# Mutating a helical minibinder against StbC

The target was the plasmid stability protein StbC from Pseudomonas, or possibly one domain of it. Its site was a mostly helical surface that mixed hydrophobic patches with polar and charged side chains.

Target sequence: MAAKKPPHPLQASEIERFERNLANWVKLDPADAIYHRFQGMLESQIATLQICQVITRHGAVKLLMRMGEARLENEATNAADKGVGLRLV

Starting binder, 71 residues: SKERIKEIVEMLKDIIAHLEFLIRYIKDFAKENSGSLSSPEKEELETLLEKKKQQLVNVKRILKEAEEALQ

Structure prediction before any mutation:
């Protein structure tokens, strides 16, 4: 594996903020318009960090995967809590 | 519930502050790096800046609606 450059000075704080926003997003009601608007803002935030070179392309892919994982984890938890599985509500 | 709306209001205020920071950061990044950015890279940054300005307008509108719902 090749030697790595030091991370961008903003990388840690921006990833931490992303994770906080991600946790808040998955708590929103998917039937509410704000859920979908916030999803778009998170996706745009990842693109912003990549374009401004705060994260690498690989880092951007990792954050996008984090969004999908968090959504699926929340949906599975909500289905179990309700006792009747509606996977996609 | 009004308690949930209050949580959303605080979240939106934090998002607004961060969007204002990002708008400034993108402008400064483009200016400071103008000599090393290609023409397509400059265009990408301008498109990104405009998108962030539009997101800020949209989030401010949502915040105003949420605050009105609390009254």
């Amino acid at each position: 594996m090749a030697a790595k450059k030091p991370p961008h000075p903003l990388q840690a704080s921006e990833i931490e903020r992303f994770e906080r926003n991600l946790a808040n997003w998955v708590k929103l009601d998917p039937a509410d318009a704000i859920y979908h608007r916030f999803q778009g803002m998170l996706e745009s935030q990842i693109a912003t960090l990549q374009i401004c070179q705060v994260i690498t392309r690989h880092g951007a892919v990792k954050l996008l995967m984090r969004m999908g994982e968090a959504r699926l984890e929340n949906e599975a938890t909500n289905a179990a809590d309700k006792g009747v599985g509606l996977r996609l509500v | 519930s009004k308690e949930r709306i209050k949580e959303i209001v605080e979240m939106l205020k934090d998002i607004i502050a961060h969007l204002e920071f990002l708008i400034r950061y993108i402008k400064d990044f483009a200016k400071e790096n103008s000599g090393s950015l290609s023409s397509p890279e400059k265009e990408e940054l301008e498109t990104l800046l405009e998108k962030k300005k539009q997101q800020l307008v949209n989030v401010k509108r949502i915040l105003k609606e949420a605050e009105e719902a609390l009254q």

At one end of the site lay the target's L28, I34, F38 and M41, and at the other its L10, L49, I51, C52 and V54. Polar target residues, including E14, R17, S44, Q45 and T48, lay between and beside these groups. The binder met this surface with its first and second helices.

Each mutant was made from the running best, initially the starting design, and compared with it. All structures and binding effects described here were computed, and none was measured.

## M11→Q

The binder's M11, in helix 1, rested against the target's N24, L28 and F38. Replacing it with glutamine was predicted to weaken binding greatly, and the starting design stayed in place. The mutant could not be positioned reliably on the target. Glutamine has about the reach of methionine but ends in a polar amide, which probably suited the leucine and phenylalanine surface poorly.

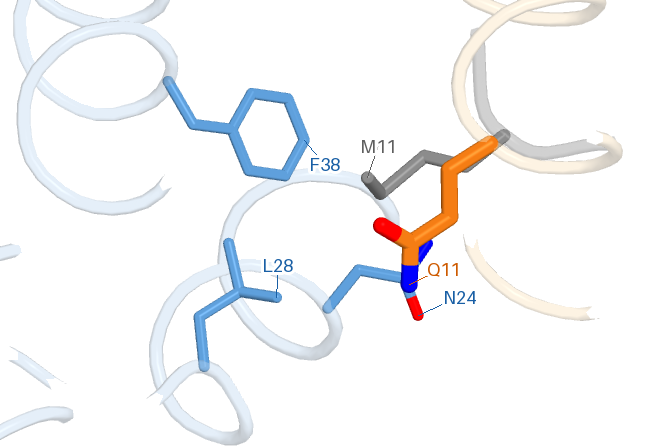
M11→Q, with the old side chain in gray, the new one in orange, and target residues N24, L28 and F38 in blue. Only one of the repeated predictions is pictured each time, with dashes for its possible hydrogen bonds; only those that persist from model to model count as bonds in the text.

## H18→N

Asparagine replaced H18, a helix 1 residue that hydrogen-bonded to the target's E14 and lay against its R17. The calculation strongly disfavored this mutant, and it was dropped. No dependable bound arrangement emerged. The shorter side chain may have failed to reach E14, a link that the starting interface perhaps could not spare.

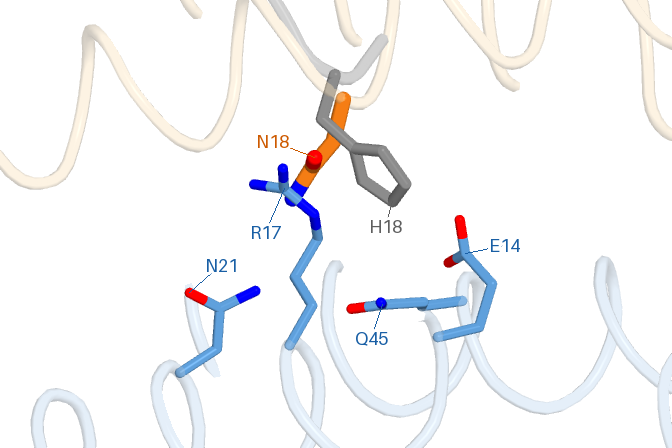
H18→N overlaid on the earlier design's pose, with target residues E14, R17, N21 and Q45.

## H18→Y

The same histidine, partner to the target's E14 and R17, was next changed to tyrosine. This was a far poorer predicted binder, so histidine remained. The mutant's placement was too uncertain to assign contacts. Tyrosine kept an aromatic ring, but its greater bulk and more distant hydrogen-bonding group may have fitted this polar spot badly.

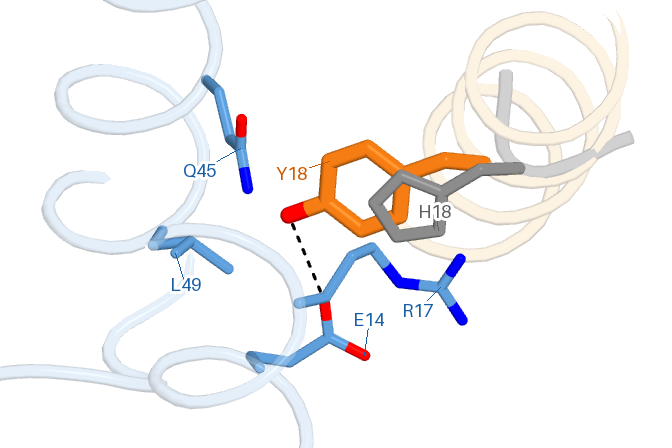
H18→Y beside target residues E14, R17, Q45 and L49.

## L45→D

In helix 2, the binder's L45, which touched the target's I51, became aspartate. The modelled interface deteriorated sharply, and the mutation was discarded. No trustworthy complex was obtained. A likely cost was putting a carboxylate, which prefers water, against a hydrocarbon side chain that could offer it no polar partner.

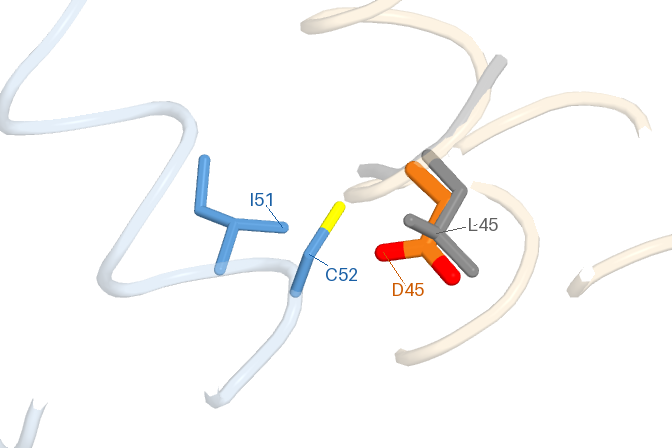
L45→D overlaid on the earlier design's pose, with target residues I51 and C52.

## Y25→M

Methionine was substituted for Y25 of helix 1, which hydrogen-bonded to the target's H8 and contacted its L10 and C52. The mutant was predicted to bind more tightly and became the running best.

M25 kept the contact with C52 and exchanged the others for the target's E14, L49 and V54. Elsewhere, the binder's H18 and L22 both met target Q45, while its K52 left target T48 and settled against S44. A flexible, nonpolar side chain may have adapted well to the patch around C52, although the gain could also have come from these wider adjustments.

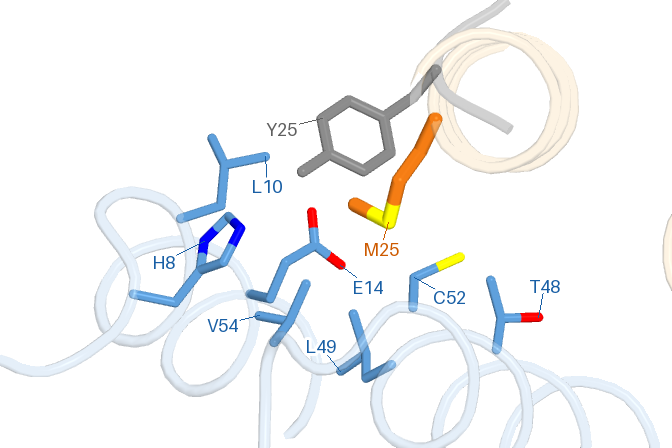
Y25→M among target residues H8, L10, E14, L49, C52 and V54.

## H18→T

With M25 in place, the binder's H18 bonded to target E14 and touched R17 and Q45. Mutating it to threonine was predicted to weaken binding, and the change was not kept.

T18 contacted the target's R17, M41 and Q45 and hydrogen-bonded to N21 instead of E14. The binder's F21 picked up E14, but in helix 2, E44 and L45 lost target I51 and V59 lost target M41. The new local contacts apparently did not repay those losses.

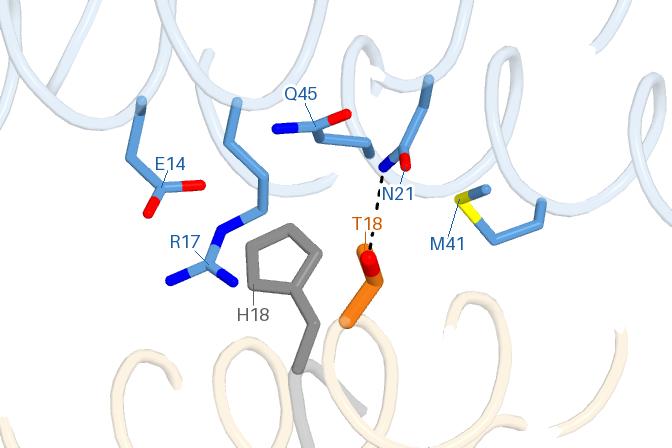
H18→T with target residues E14, R17, N21, M41 and Q45.

## M11→V

Valine took the place of the binder's M11, which spanned the target's N24, L28 and F38. The result was a poorer predicted binder, leaving the running best unchanged. V11 still met N24 and F38 but no longer reached L28, suggesting that this position needed length as well as hydrophobicity.

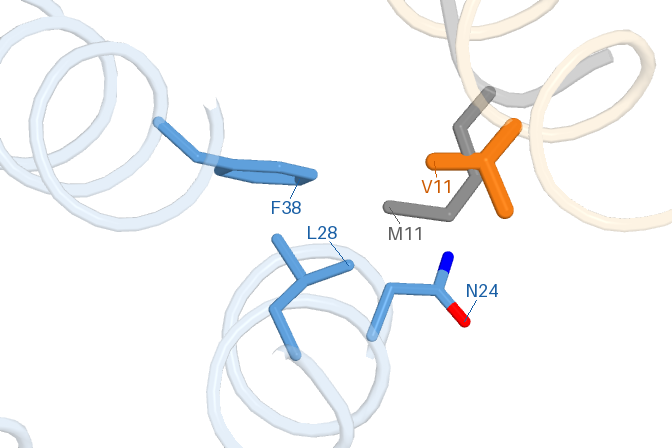
M11→V facing target residues N24, L28 and F38.

## I8→E

The binder's I8, in helix 1, only grazed the target's I34 before it was changed to glutamate. The calculation disfavored the mutation, so isoleucine stayed.

Both E8 and the binder's M11 now lay against target I34. Its F21 gained target E14, while its V59 lost target M41. Closer contact need not be better contact: a charge beside the nonpolar I34 plausibly cost more in lost hydration than it returned in packing.

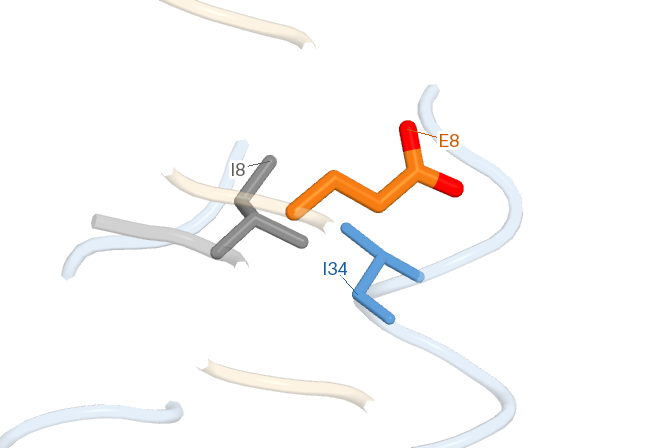
I8→E next to target residue I34.

## I26→V

I26 of helix 1, in contact with the target's T48, was shortened by one carbon to valine. The modelled interface improved, and V26 joined M25 in the running best.

The valine touched target C52 instead. The binder's L19 also reached target M41, and its K52 recovered both packing and a hydrogen bond with target T48, while no longer packing against S44. Removing a little bulk may have let the helices seat more comfortably.

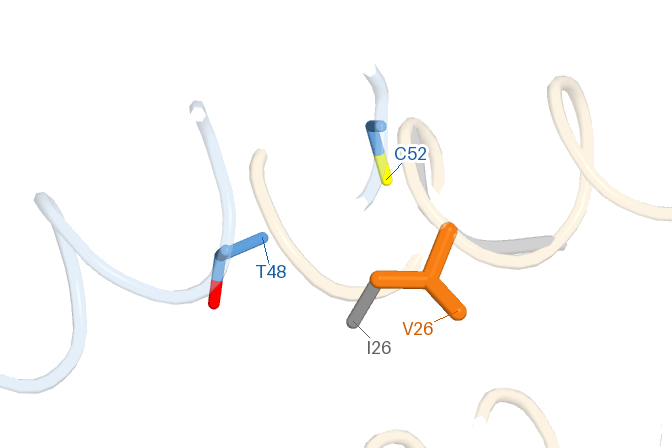
I26→V with target residues T48 and C52.

## F29→I

Farther along helix 1, F29 had covered the target's C52 and Q53. With isoleucine there, the design was predicted to bind far more weakly and was set aside. Its position on the target could not be established. The broad aromatic ring probably provided reach and surface that a shorter, β-branched side chain could not supply.

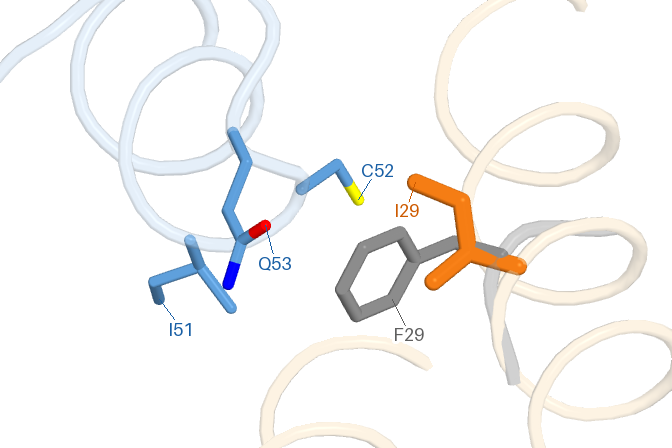
F29→I overlaid on the earlier design's pose, with target residues I51, C52 and Q53.

## K52→L

The binder's K52, in helix 2, hydrogen-bonded to the target's S44 and T48 and leaned on the latter. Its replacement by leucine was predicted to strengthen binding, and L52 was carried forward.

Leucine itself made only glancing contact with S44 and T48. The gains appeared elsewhere: binder L12 met target I34, binder L48 met target A47, and binder Q55 hydrogen-bonded to the backbone of target G40. The lysine's hydrogen bonds may have been worth less than the cost of immobilizing and partly burying a long, charged side chain.

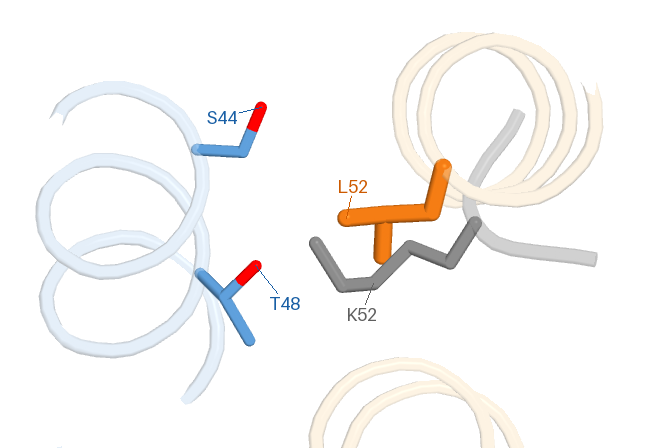
K52→L opposite target residues S44 and T48.

## E44→D

Aspartate replaced E44 of helix 2, which lay along the target's I51. Predicted binding was essentially unchanged, and the running best kept glutamate. The shorter D44 scarcely reached I51, which suggested that this particular contact contributed little.

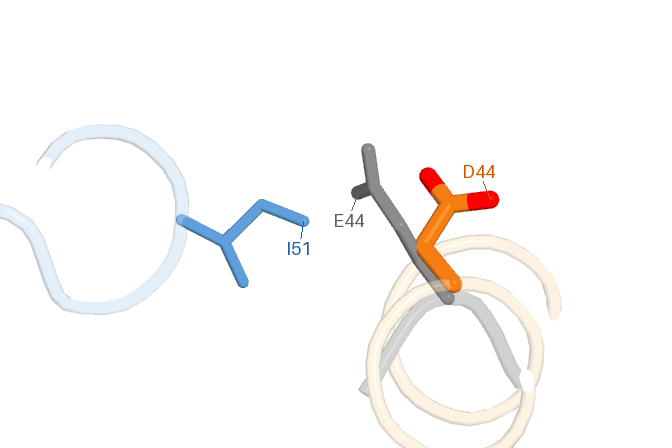
E44→D near target residue I51.

## K51→V

The binder's K51, also in helix 2, just brushed the target's S44 and was mutated to valine. The calculation showed no clear preference, so lysine was retained. V51 was similarly marginal to the interface, and a new contact between binder N58 and target R37 brought no evident benefit.

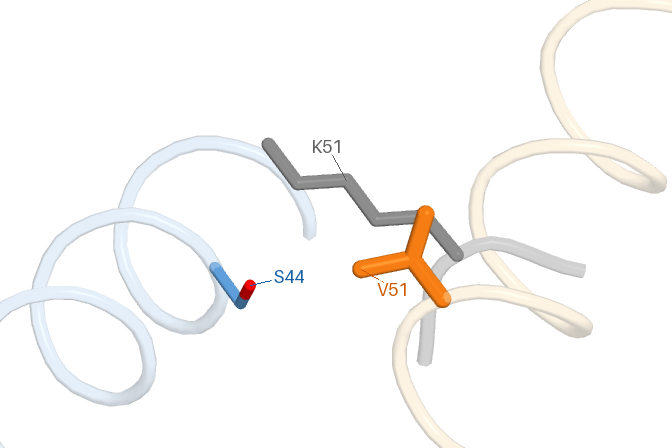
K51→V near target residue S44.

## I15→A

I15 of helix 1, seated against the target's F38 and M41, was cut back to alanine. This mutant was a better predicted binder and became the running best.

Despite its size, A15 still touched both residues. The binder's L12 now reached target F38, and its Q55 and V59 closed onto target M41. Isoleucine may have acted as a spacer, holding its neighbors away from these bulky target side chains.

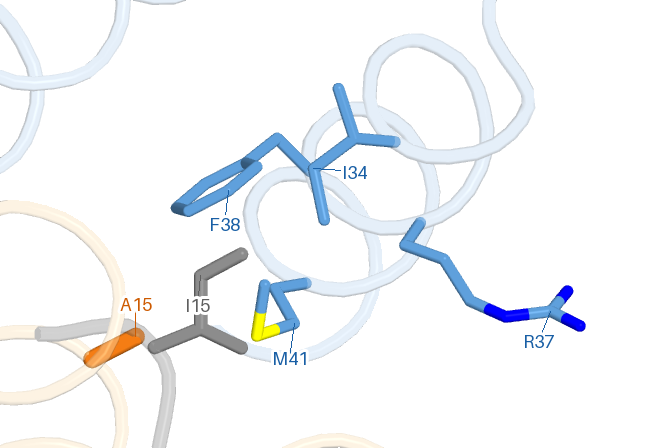
I15→A with target residues I34, R37, F38 and M41.

## L12→F

Phenylalanine was introduced in helix 1 at L12, which by now contacted the target's I34 and F38. The modelled interface neither improved nor deteriorated appreciably, and leucine stayed.

F12 kept both partners and added target M41. The binder's I8 gained target I34, but its A15 lost target F38. The larger ring seemed mainly to redistribute packing within the same patch.

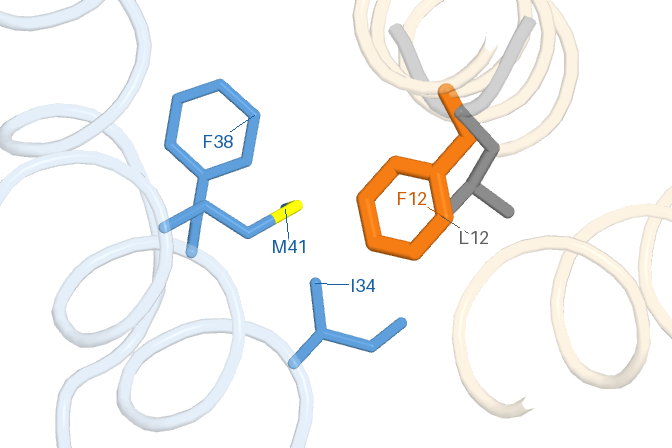
L12→F against target residues I34, F38 and M41.

## H18→N in the later background

The binder's H18 still bonded to target E14 and touched R17 and Q45 when asparagine was tried again, now alongside A15, M25, V26 and L52. This time the mutant was predicted to bind about as tightly as the running best, which kept histidine.

N18 lay against the target's R17, N21 and M41 and hydrogen-bonded to Q45. Binder M11 gained target K27, and binder M25 gained target E14. In exchange, binder F21 lost target L10, and binder Q55 and V59 lost target M41. The intervening mutations had perhaps made the interface less dependent on histidine, though none could be singled out. A mutation's effect thus depended on the sequence around it.

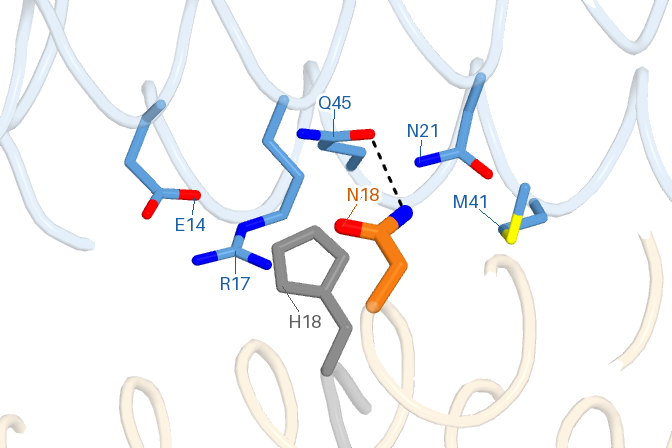
H18→N among target residues E14, R17, N21, M41 and Q45.

## M25→Y

The binder's M25, then touching the target's L49, C52 and V54, was returned to tyrosine. The reversion made little difference to predicted binding, and methionine was kept.

Y25 restored the hydrogen bond to target H8 and contacted L10, C52 and V54, while binder L48 lost target A47. Methionine's earlier advantage therefore seemed to depend on context, since either residue served in this background.

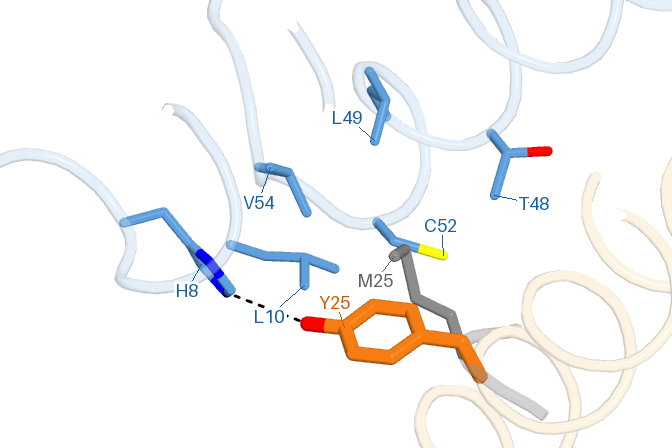
M25→Y with target residues H8, L10, L49, C52 and V54.

## L22→A

Alanine replaced L22 of helix 1, which sat on the target's Q45 and T48. Binding was predicted to weaken severely, and the mutation was rejected.

A22 hardly reached T48. The binder also lost the hydrogen bond from H18 to target E14, along with the packing of F21 on target L10 and Q55 on target M41. New contacts from binder M11, H18 and M25 to target K27, M41 and E14, respectively, did not compensate. Truncation here probably left a central gap and unsettled the surrounding interface.

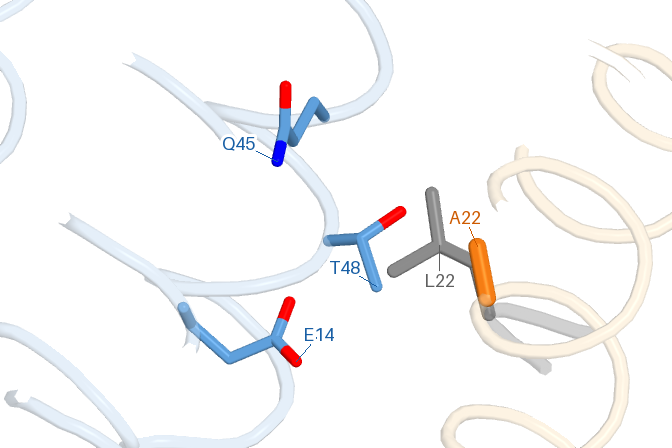
L22→A beside target residues E14, Q45 and T48.

## M11→I

The binder's M11, still against the target's N24, L28 and F38, was changed to isoleucine. The calculation favored neither version clearly, so methionine remained.

I11 touched the target's N24, K27 and F38. Binder E7 formed a salt bridge with target K27 and binder H18 a hydrogen bond with target N21, while binder L12 lost target F38. Like valine, isoleucine gave up L28, but its extra carbon and the new polar links may have offset that loss. The background had also changed since valine was tried.

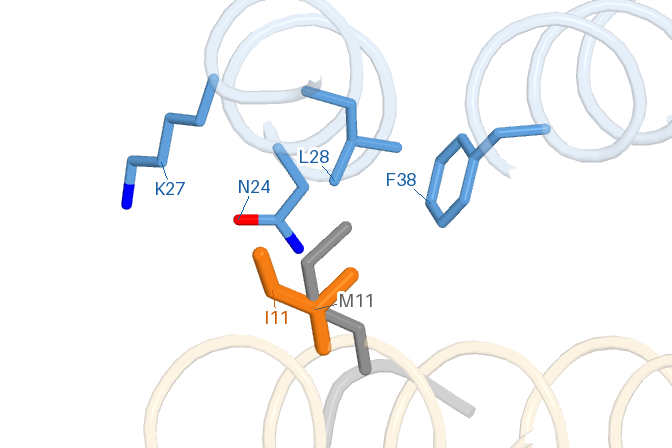
M11→I with target residues N24, K27, L28 and F38.

## The final design

The best design overall carried I15→A, Y25→M, I26→V and K52→L. It was a far better predicted binder than the starting design, and its interface was modelled with confidence.

Final sequence: SKERIKEIVEMLKDAIAHLEFLIRMVKDFAKENSGSLSSPEKEELETLLEKLKQQLVNVKRILKEAEEALQ

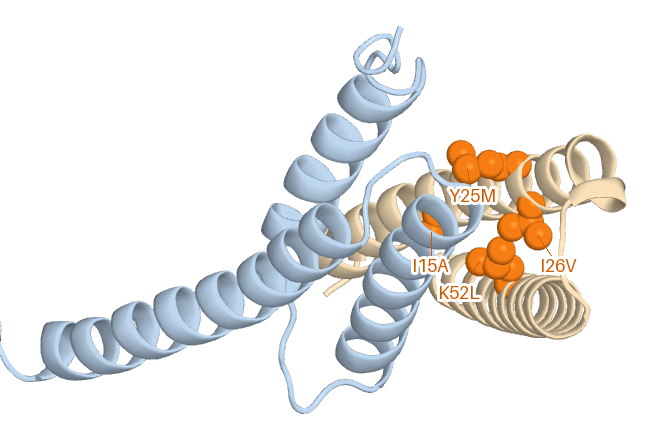
The whole final complex, with the target in pale blue, the binder in pale orange, and side chains that differ from the start as orange spheres.

## What StbC wants from a binder

The predictions favored a largely hydrophobic face spread over two helices. The clearest requirements were binder L22 over target Q45 and T48, the aromatic F29 over target I51, C52 and Q53, and a nonpolar L45 beside target I51, although each was tested with only one substitute. Binder position 11 did best with a sizeable hydrophobic residue, methionine or isoleucine, near target F38. In the later background, leucine or phenylalanine served at position 12, and methionine or tyrosine at 25.

Among the binder's polar residues, H18, bonded to target E14, was the most dependable choice at its position, with asparagine matching it only in the later design. Binder Q55 hydrogen-bonded to target G40 and S44 but was never varied. The calculation also preferred less bulk at binder positions 15 and 26, as alanine and valine, and leucine over lysine at 52. Each of these mutations brought other residues into contact.

The predictions argued against acidic residues at binder positions 8 and 45, glutamine or valine at 11, tyrosine or threonine at 18, and shrinking the side chains at 22 or 29. Overall, they favored a close fit of the whole binding face over the contacts of any one mutated residue.